A binder for this site on SmtB, a helix-turn-helix transcriptional repressor from Clostridia, faced a largely polar surface. Amides, hydroxyls and long charged side chains surrounded a few small hydrophobic patches. Covering a polar group costs it its contact with water, so the problem was to supply new partners for those groups while still fitting closely.

Target sequence: MNQDDLAVKIFKALGHPVRFKIMKFLCNGPKCVCKLNEEFEYSQANLSQHLRILKDAGLVKNEKVGLEVHYRLYNDNVKNIVDNVEKYVLDYVNNIKETGLV

Starting minibinder, 92 residues: NDKALVMRLTMIVMAFPDEELEYVAEQALDVFGLDKDAVLADFRAEFPDQEEEDVKHPQNVIIFILDEYGDGEQGKELLPILERLLAEVEAQ

Modelled complex:
């Protein structure tokens, strides 16, 4: 897979409301699967699907910690991607309010 | 309780390396007496917006089985099987 194909895969993985919320939740640090299930109202099968898509795109990783499995953002660069998107959205919303656009 | 059993099974499944997951799926299907194609059809019906490659992923198949069937006696039967398999994988 070339670099453009990988970049497109990353955007496709982020381009889902549930997966973006998962990424934002993981910005607060690693979470066990049990905590992810508590936070999100989706079935384990649906959550597992979303986590697999994020992992295959290189956005998250998991590890076994004792009897638990924990997910985290792959690295600080991934966290920066999420933070920058949120910052841009905030700037965009503020510009709409200032110009009277809805 | 039965939710704790399904959660424990799910965490074990998620701890397997990817290359083992097809074998783990075969074990789950055997314990529950399920046909893979029938499980996939049920999964597609419940999650129609999922892409085919994600529906077919063996981890997702297993976890769907656990969500639907894992909270009874067959889930209790599966638990020690998966614990032993994971321990064998980790010992390598």
């Amino acid at each position: 897979m070339n670099q453009d194909d990988l970049a497109v895969k990353i955007f496709k993985a982020l381009g889902h409301p549930v997966r973006f919320k998962i990424m934002k939740f993981l910005c607060n640090g690693p979470k066990c699967v049990c905590k992810l299930n508590e936070e999100f109202e989706y079935s384990q099968a649906n959550l597992s699907q979303h986590l697999r898509i994020l992992k295959d795109a290189g956005l998250v990783k998991n590890e076994k910690v004792g009897l638990e499995v924990h997910y985290r953002l792959y690295n600080d660069n991934v966290k920066n991607i999420v933070d920058n998107v949120e910052k841009y959205v905030l700037d965009y919303v503020n510009n709409i309010k200032e110009t009277g656009l809805v | 309780n039965d939710k704790a059993l399904v959660m424990r099974l799910t965490m074990i499944v998620m701890a397997f390396p990817d290359e083992e997951l097809e074998y783990v799926a075969e074990q789950a299907l055997d314990v529950f007496g399920l046909d893979k194609d029938a499980v996939l059809a049920d999964f597609r019906a419940e999650f129609p917006d999922q892409e085919e490659e994600d529906v077919k992923h063996p981890q997702n198949v297993i976890i769907f089985i656990l969500d639907e069937y894992g909270d009874g006696e067959q889930g209790k039967e599966l638990l020690p099987i998966l614990e032993r398999l994971l321990a064998e994988v980790e010992a390598q």

The binder's first helix lay against target C34, N37 and the strand region from N62 to V69. Its fifth helix and nearby loops covered the target helix that runs through Q44, S48, Q49 and R52. Each new design was made from the best so far, the incumbent, and compared with it. All structures and changes in binding described here were predicted by computation, not measured.

The first design, A15->Q with D67->N, was set against the incumbent, and its predicted binding was far inferior. Binder A15 had rested against target K64, while binder D67 had hydrogen-bonded to the backbone of target Q44 and A45. Aspartate suits the exposed NH groups at the start of a helix, and neutral asparagine may serve them less well. However, no reliable complex emerged, and either replacement could have been responsible.

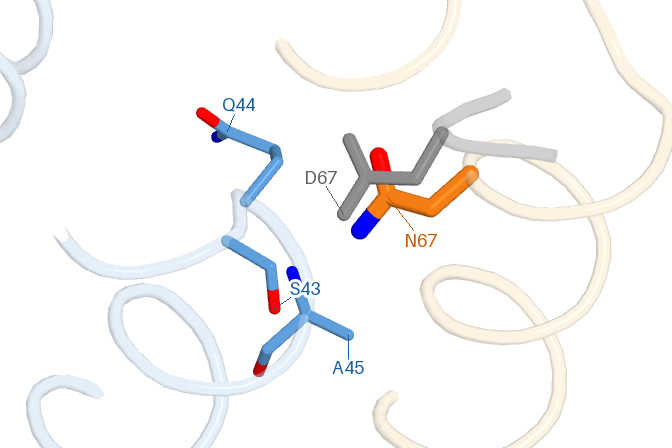
D67->N beside target S43, Q44 and A45, with the old side chain gray, the new one orange and the target residues blue. Each close-up shows one of several predicted models, with close polar atoms joined by dashes; the text follows the consensus of the predictions, so the two can differ.

With F47->Y and D67->H, the modelled interaction was greatly weakened. Binder F47 had lain against target A45 and N46, where tyrosine would add a hydroxyl to accommodate. Histidine meanwhile took away the carboxylate facing the target backbone. The binder could not be placed with confidence, so the new contacts were unknown.

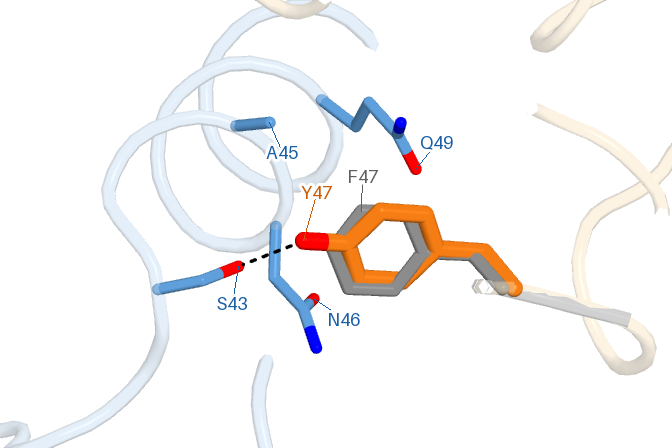
F47->Y near target S43, A45, N46 and Q49.

Judged against the incumbent, the design carrying R8->H and D67->Y had a far looser predicted hold, with no dependable arrangement on the target. Binder R8 had hydrogen-bonded to the backbone of target L67, which histidine might not reach. Every design lacking D67 had now fared badly, suggesting that the aspartate mattered, although it was never replaced alone.

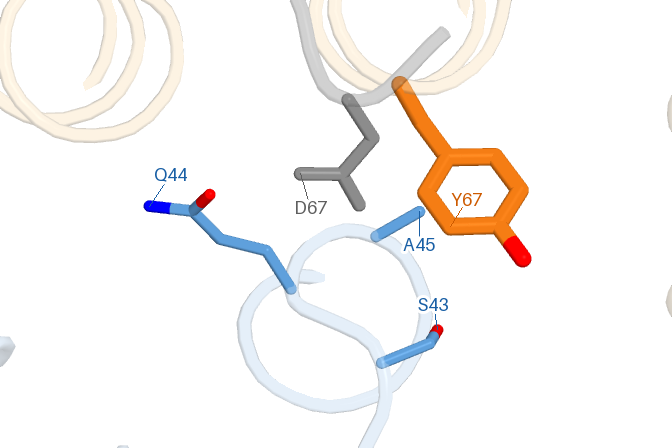
D67->Y alongside target S43, Q44 and A45.

As for A15->D with F43->I, computed binding suffered heavily. Binder A15 had touched target K64, and binder F43 had only grazed target A45 and Q49. An aspartate near a lysine can look attractive, but burying a charge where a methyl group sat may cost more than it returns. Without a trustworthy structure, that could not be separated from the loss of the ring.

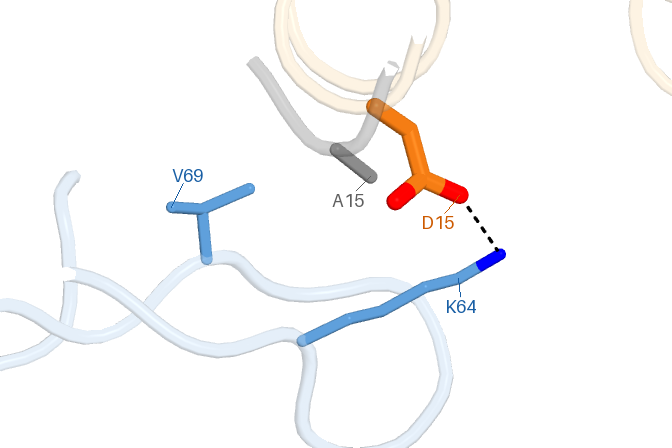
A15->D with target K64 and V69.

When E90->R alone was compared with the incumbent, its predicted binding proved much poorer. Binder E90 had formed a salt bridge with target K64. The new complex was too uncertain to read, but the likely explanation was that reversing the charge turned attraction into repulsion.

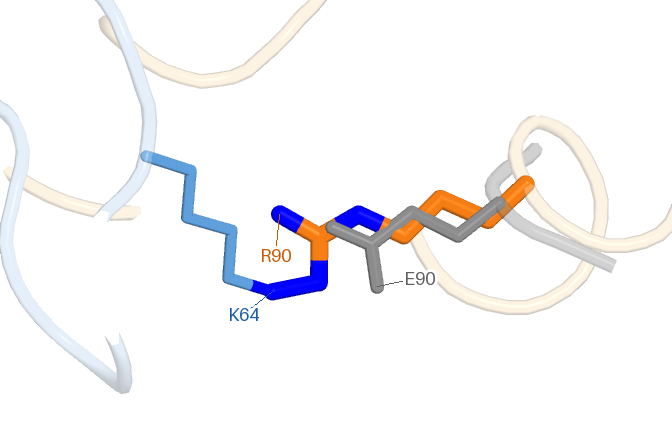
E90->R next to target K64.

In the design combining M11->L and N60->Y, the expected interaction was sharply weakened, and no clear binding mode remained. Binder M11 had leaned on target C34 and E68. Binder N60 had hydrogen-bonded to target S48 and the backbone of target Q49, a close polar fit that a bulky ring probably could not reproduce.

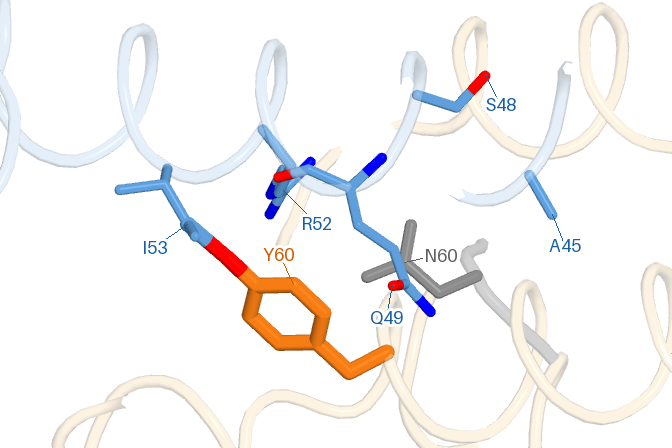
N60->Y among target A45, S48, Q49, R52 and I53.

Relative to the incumbent, H57->E with L86->E gave a predicted hold that was neither firmer nor looser. At binder position 57, a hydrogen bond to target R52 became a salt bridge, and at 86, so did a packing contact with target K64. However, binder E57 sat near the like charge of target D56, and binder R8 and T10 lost their hydrogen bonds to the target. Gains and losses may have cancelled, and neither replacement was kept.

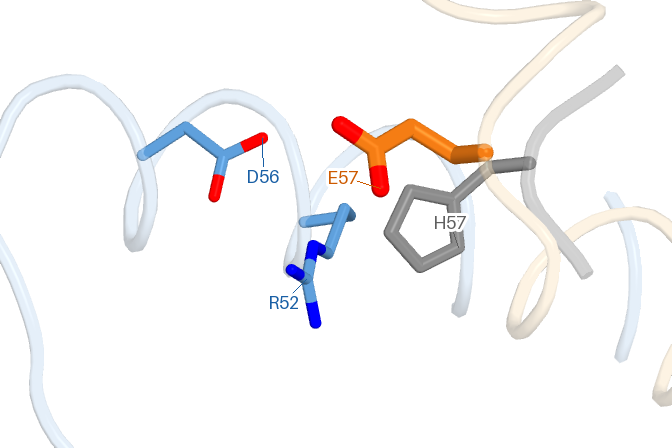
H57->E with target R52 and D56.

In the case of V55->S with N60->Y, modelled binding suffered badly, leaving the binder's placement unresolved. Binder V55 had made no lasting contact with the target. Suspicion therefore fell again on tyrosine displacing the small amide beside target S48 and Q49, though serine could also have unsettled the binder's fourth helix.

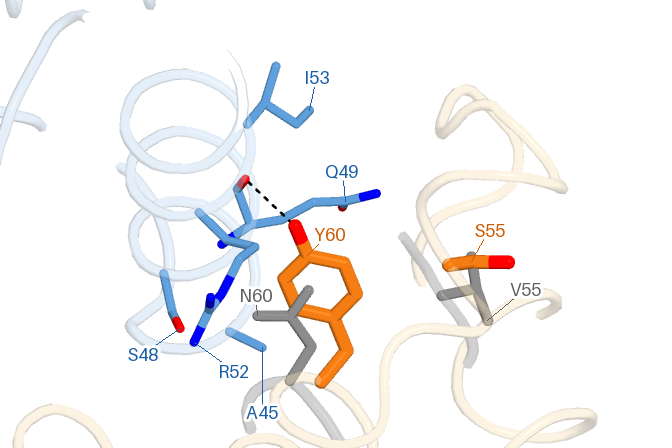
N60->Y and V55->S, shown with target A45, S48, Q49, R52 and I53.

The design with H57->Q and L86->W was weighed against the incumbent, and its predicted binding was inferior. Binder H57 had both touched and hydrogen-bonded to target R52, and binder L86 had lain against target K64. Tryptophan may have crowded that lysine, but the model was too uncertain to show it.

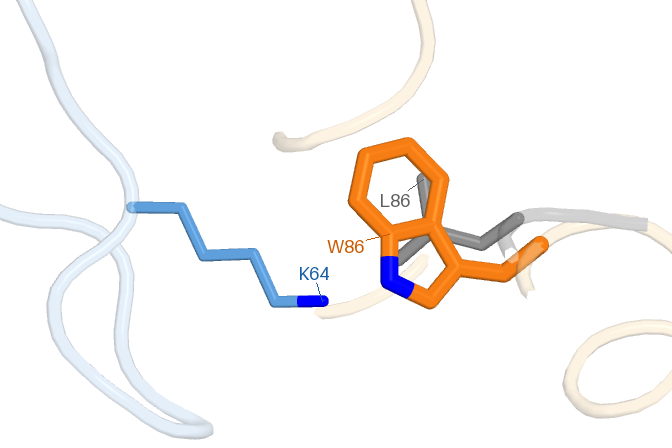
L86->W beside target K64.

With D18->G, the computed interaction was severely weakened, and no convincing complex formed. Binder D18 had made a salt bridge with target R52. Glycine removed the charge and also tends to destabilize helices, so the damage may have extended to the binder's second helix.

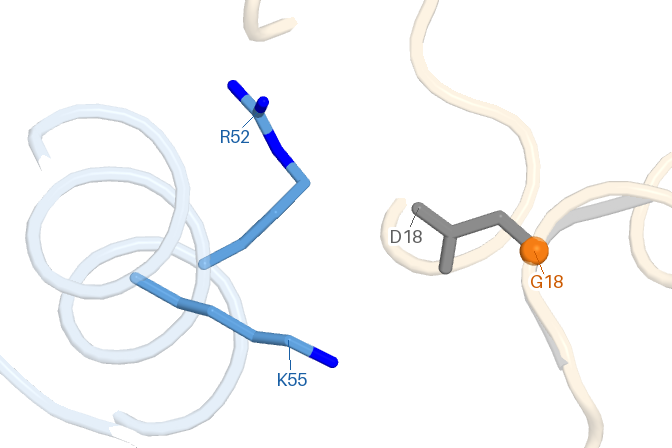
D18->G near target R52 and K55.

Compared with the incumbent, the I63->L design had a much looser predicted grip. Binder I63 had nestled against target Q44, A45 and S48, whereas the leucine's contacts could not be established. The two side chains match in size and are both hydrophobic, but they branch at different carbons, which suggested that this position depended on exact shape.

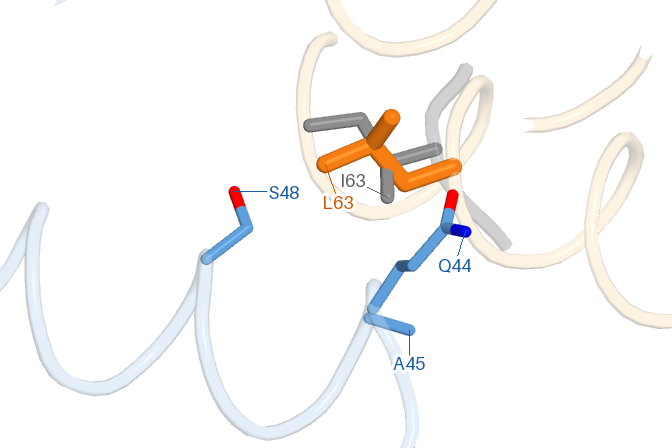
I63->L with target Q44, A45 and S48.

As for L9->Q, predicted binding was essentially unaffected. Neither side chain engaged the target steadily. Nearby, binder M11 gained contact with target V33, while binder R8 lost its hydrogen bond to target L67, with no evident net effect. The starting design remained the incumbent.

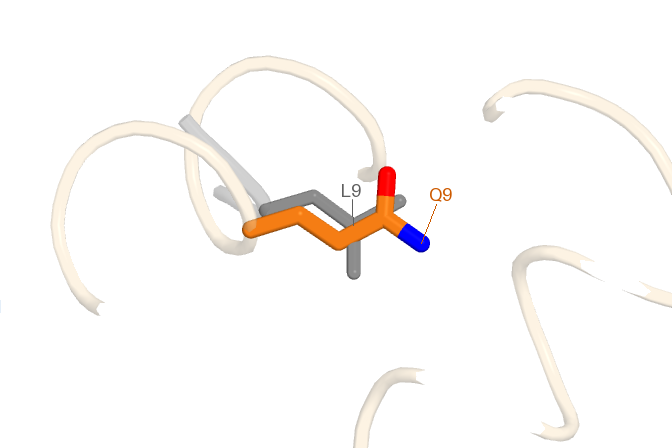
L9->Q, with no target residue close enough to be drawn.

Set against the incumbent, F47->T was indistinguishable in modelled binding and was not retained. The ring's contacts with target A45 and N46 disappeared, and threonine merely brushed target Q49. Binder F43 now settled against target A45, perhaps compensating for the missing ring.

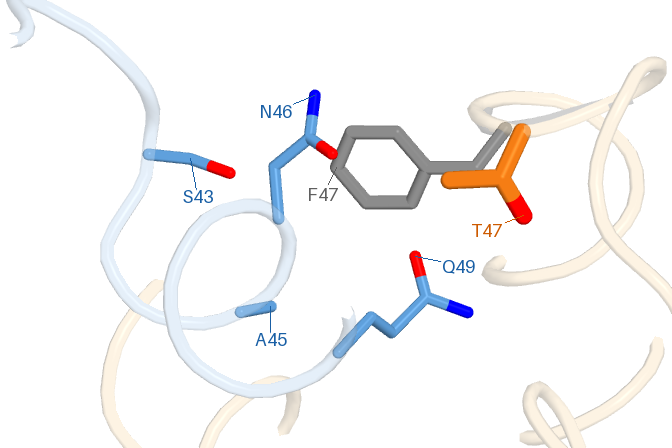
F47->T near target S43, A45, N46 and Q49.

In the design with M11->Q and F43->H, the predicted interaction was strengthened. Binder Q11 kept methionine's contact with target E68, exchanged target C34 for V33, and added a hydrogen bond to the backbone of target V69. Binder H43 hydrogen-bonded to target Q49, which phenylalanine had scarcely reached. Elsewhere, binder M7 gained contact with target V33, and binder I63 drew away from target A45.

Both replacements supplied a polar partner with roughly the reach of the old side chain, which plausibly suited this surface, though their separate contributions were unknown. This design became the incumbent.

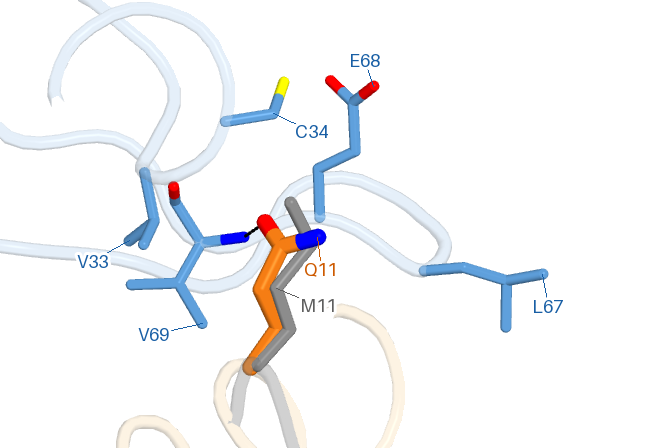
M11->Q among target V33, C34, L67, E68 and V69.

Judged against this new incumbent, P80->V left the expected hold about the same. Valine usually fits within a helix more easily than proline, but neither made sustained contact with the target from this part of the binder's sixth helix. The proline stayed.

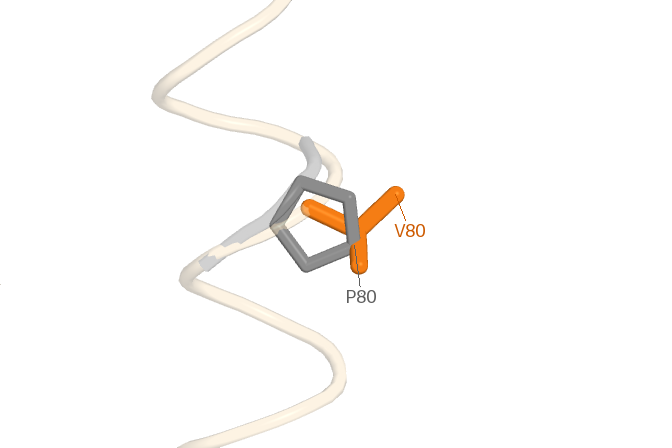
P80->V, with no target residue near enough to appear.

With Q50->M and L78->A, computed binding improved. Binder Q50 had touched and hydrogen-bonded to target Q49, and methionine kept only the packing. Binder position 78 had no steady target contact before or after, so the contacts did not explain the gain. A nonpolar side chain at 50 may have been cheaper to bury, but the pair could not be disentangled. Both replacements were carried forward.

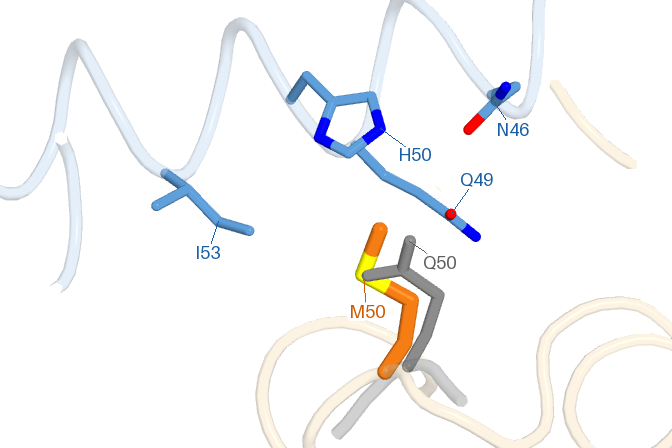
Q50->M beside target N46, Q49, H50 and I53.

The combination of N60->I and L86->R was set against the incumbent and predicted to bind far less well. Binder I60 pressed against target Q49 and R52 but could not keep asparagine's hydrogen bond to target S48. Binder R86 brought a positive charge close to target K64, where leucine had simply packed. Hydrogen bonds from the binder's M14 backbone to target N62 and from binder H43 to target Q49 also vanished. Lost polar pairing and repulsion may both have contributed.

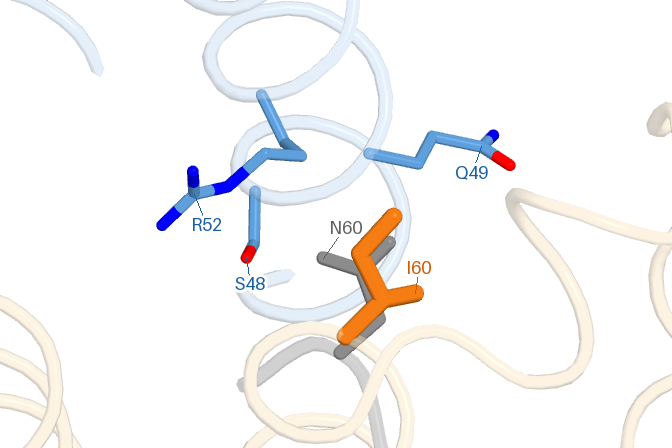
N60->I with target S48, Q49 and R52.

In the M50->F design, the modelled interaction was strengthened. Methionine had contacted only target Q49, whereas phenylalanine extended across target H50 and I53 as well. The broad, rigid ring probably covered this face of the helix more fully than a flexible chain could. As the sole replacement it accounted for the gain, and it entered the incumbent.

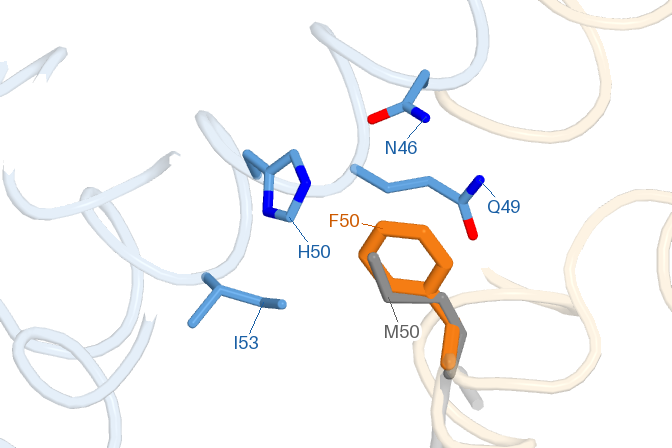
M50->F beside target N46, Q49, H50 and I53.

Against that incumbent, F50->A with D54->Y produced a predicted hold that was no firmer and no looser. Alanine gave up the ring's contacts and hardly reached target Q49. Binder Y54 touched target R52 in addition to I53, which aspartate had already contacted. Binder H57 regained a hydrogen bond to target R52, while binder E53 approached the like charge of target D56. The new ring may have offset the loss of the old one, and the incumbent stood.

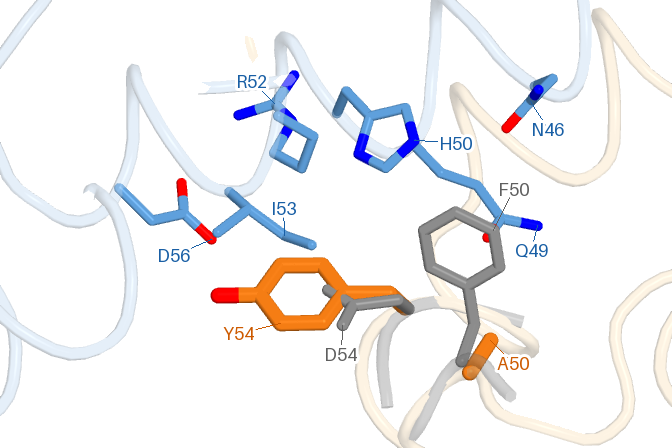
F50->A and D54->Y with target Q49, H50, R52, I53 and D56.

The best design overall therefore carried M11->Q, F43->H, L78->A and Q50->F, the last reached by way of methionine. Its predicted binding was far better than that of the start, and its interface was modelled with confidence.

Final sequence: NDKALVMRLTQIVMAFPDEELEYVAEQALDVFGLDKDAVLADHRAEFPDFEEEDVKHPQNVIIFILDEYGDGEQGKEALPILERLLAEVEAQ

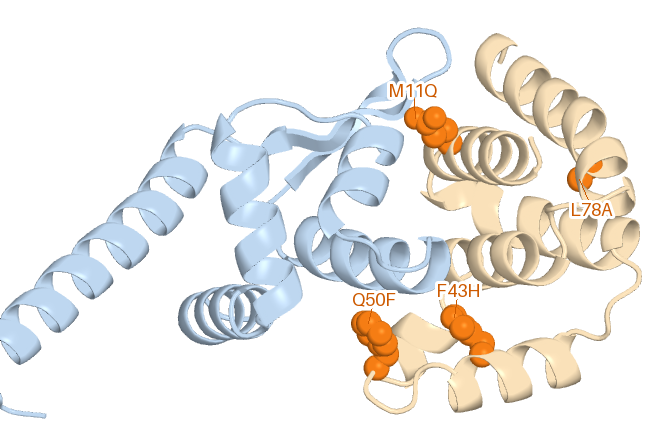
The whole final complex, with the target pale blue, the binder pale orange and the side chains that differ from the start shown as orange spheres.

Taken together, the predictions favored acidic partners for the target's basic residues, with binder D18 facing target R52 and binder E90 facing target K64. Along the target helix, they favored isoleucine at binder position 63 and, on the evidence of paired replacements, asparagine at 60 for target S48 and aspartate at 67 for the backbone of target Q44 and A45. An aromatic ring near target I53 was useful, as phenylalanine at binder position 50 showed, and tyrosine at 54 may offer an alternative. Glutamine at binder position 11, reaching the backbone of target V69, was favored together with histidine at 43, although the histidine's hydrogen bond was not among the final design's steady contacts.

The predictions disfavored removing or reversing the charges at binder positions 18 and 90, and even changing the branching at 63. Designs also fared poorly when they included a larger, polar residue at 15, a bulky or nonpolar one at 60, a substitute for aspartate at 67, or arginine or tryptophan at 86, though each came with a second replacement. Binder positions 9, 47 and 80 tolerated the replacements tried without benefit. Predicted binding was best when the existing salt bridges and close polar fits were preserved, and hydrogen bonding and packing were extended around them.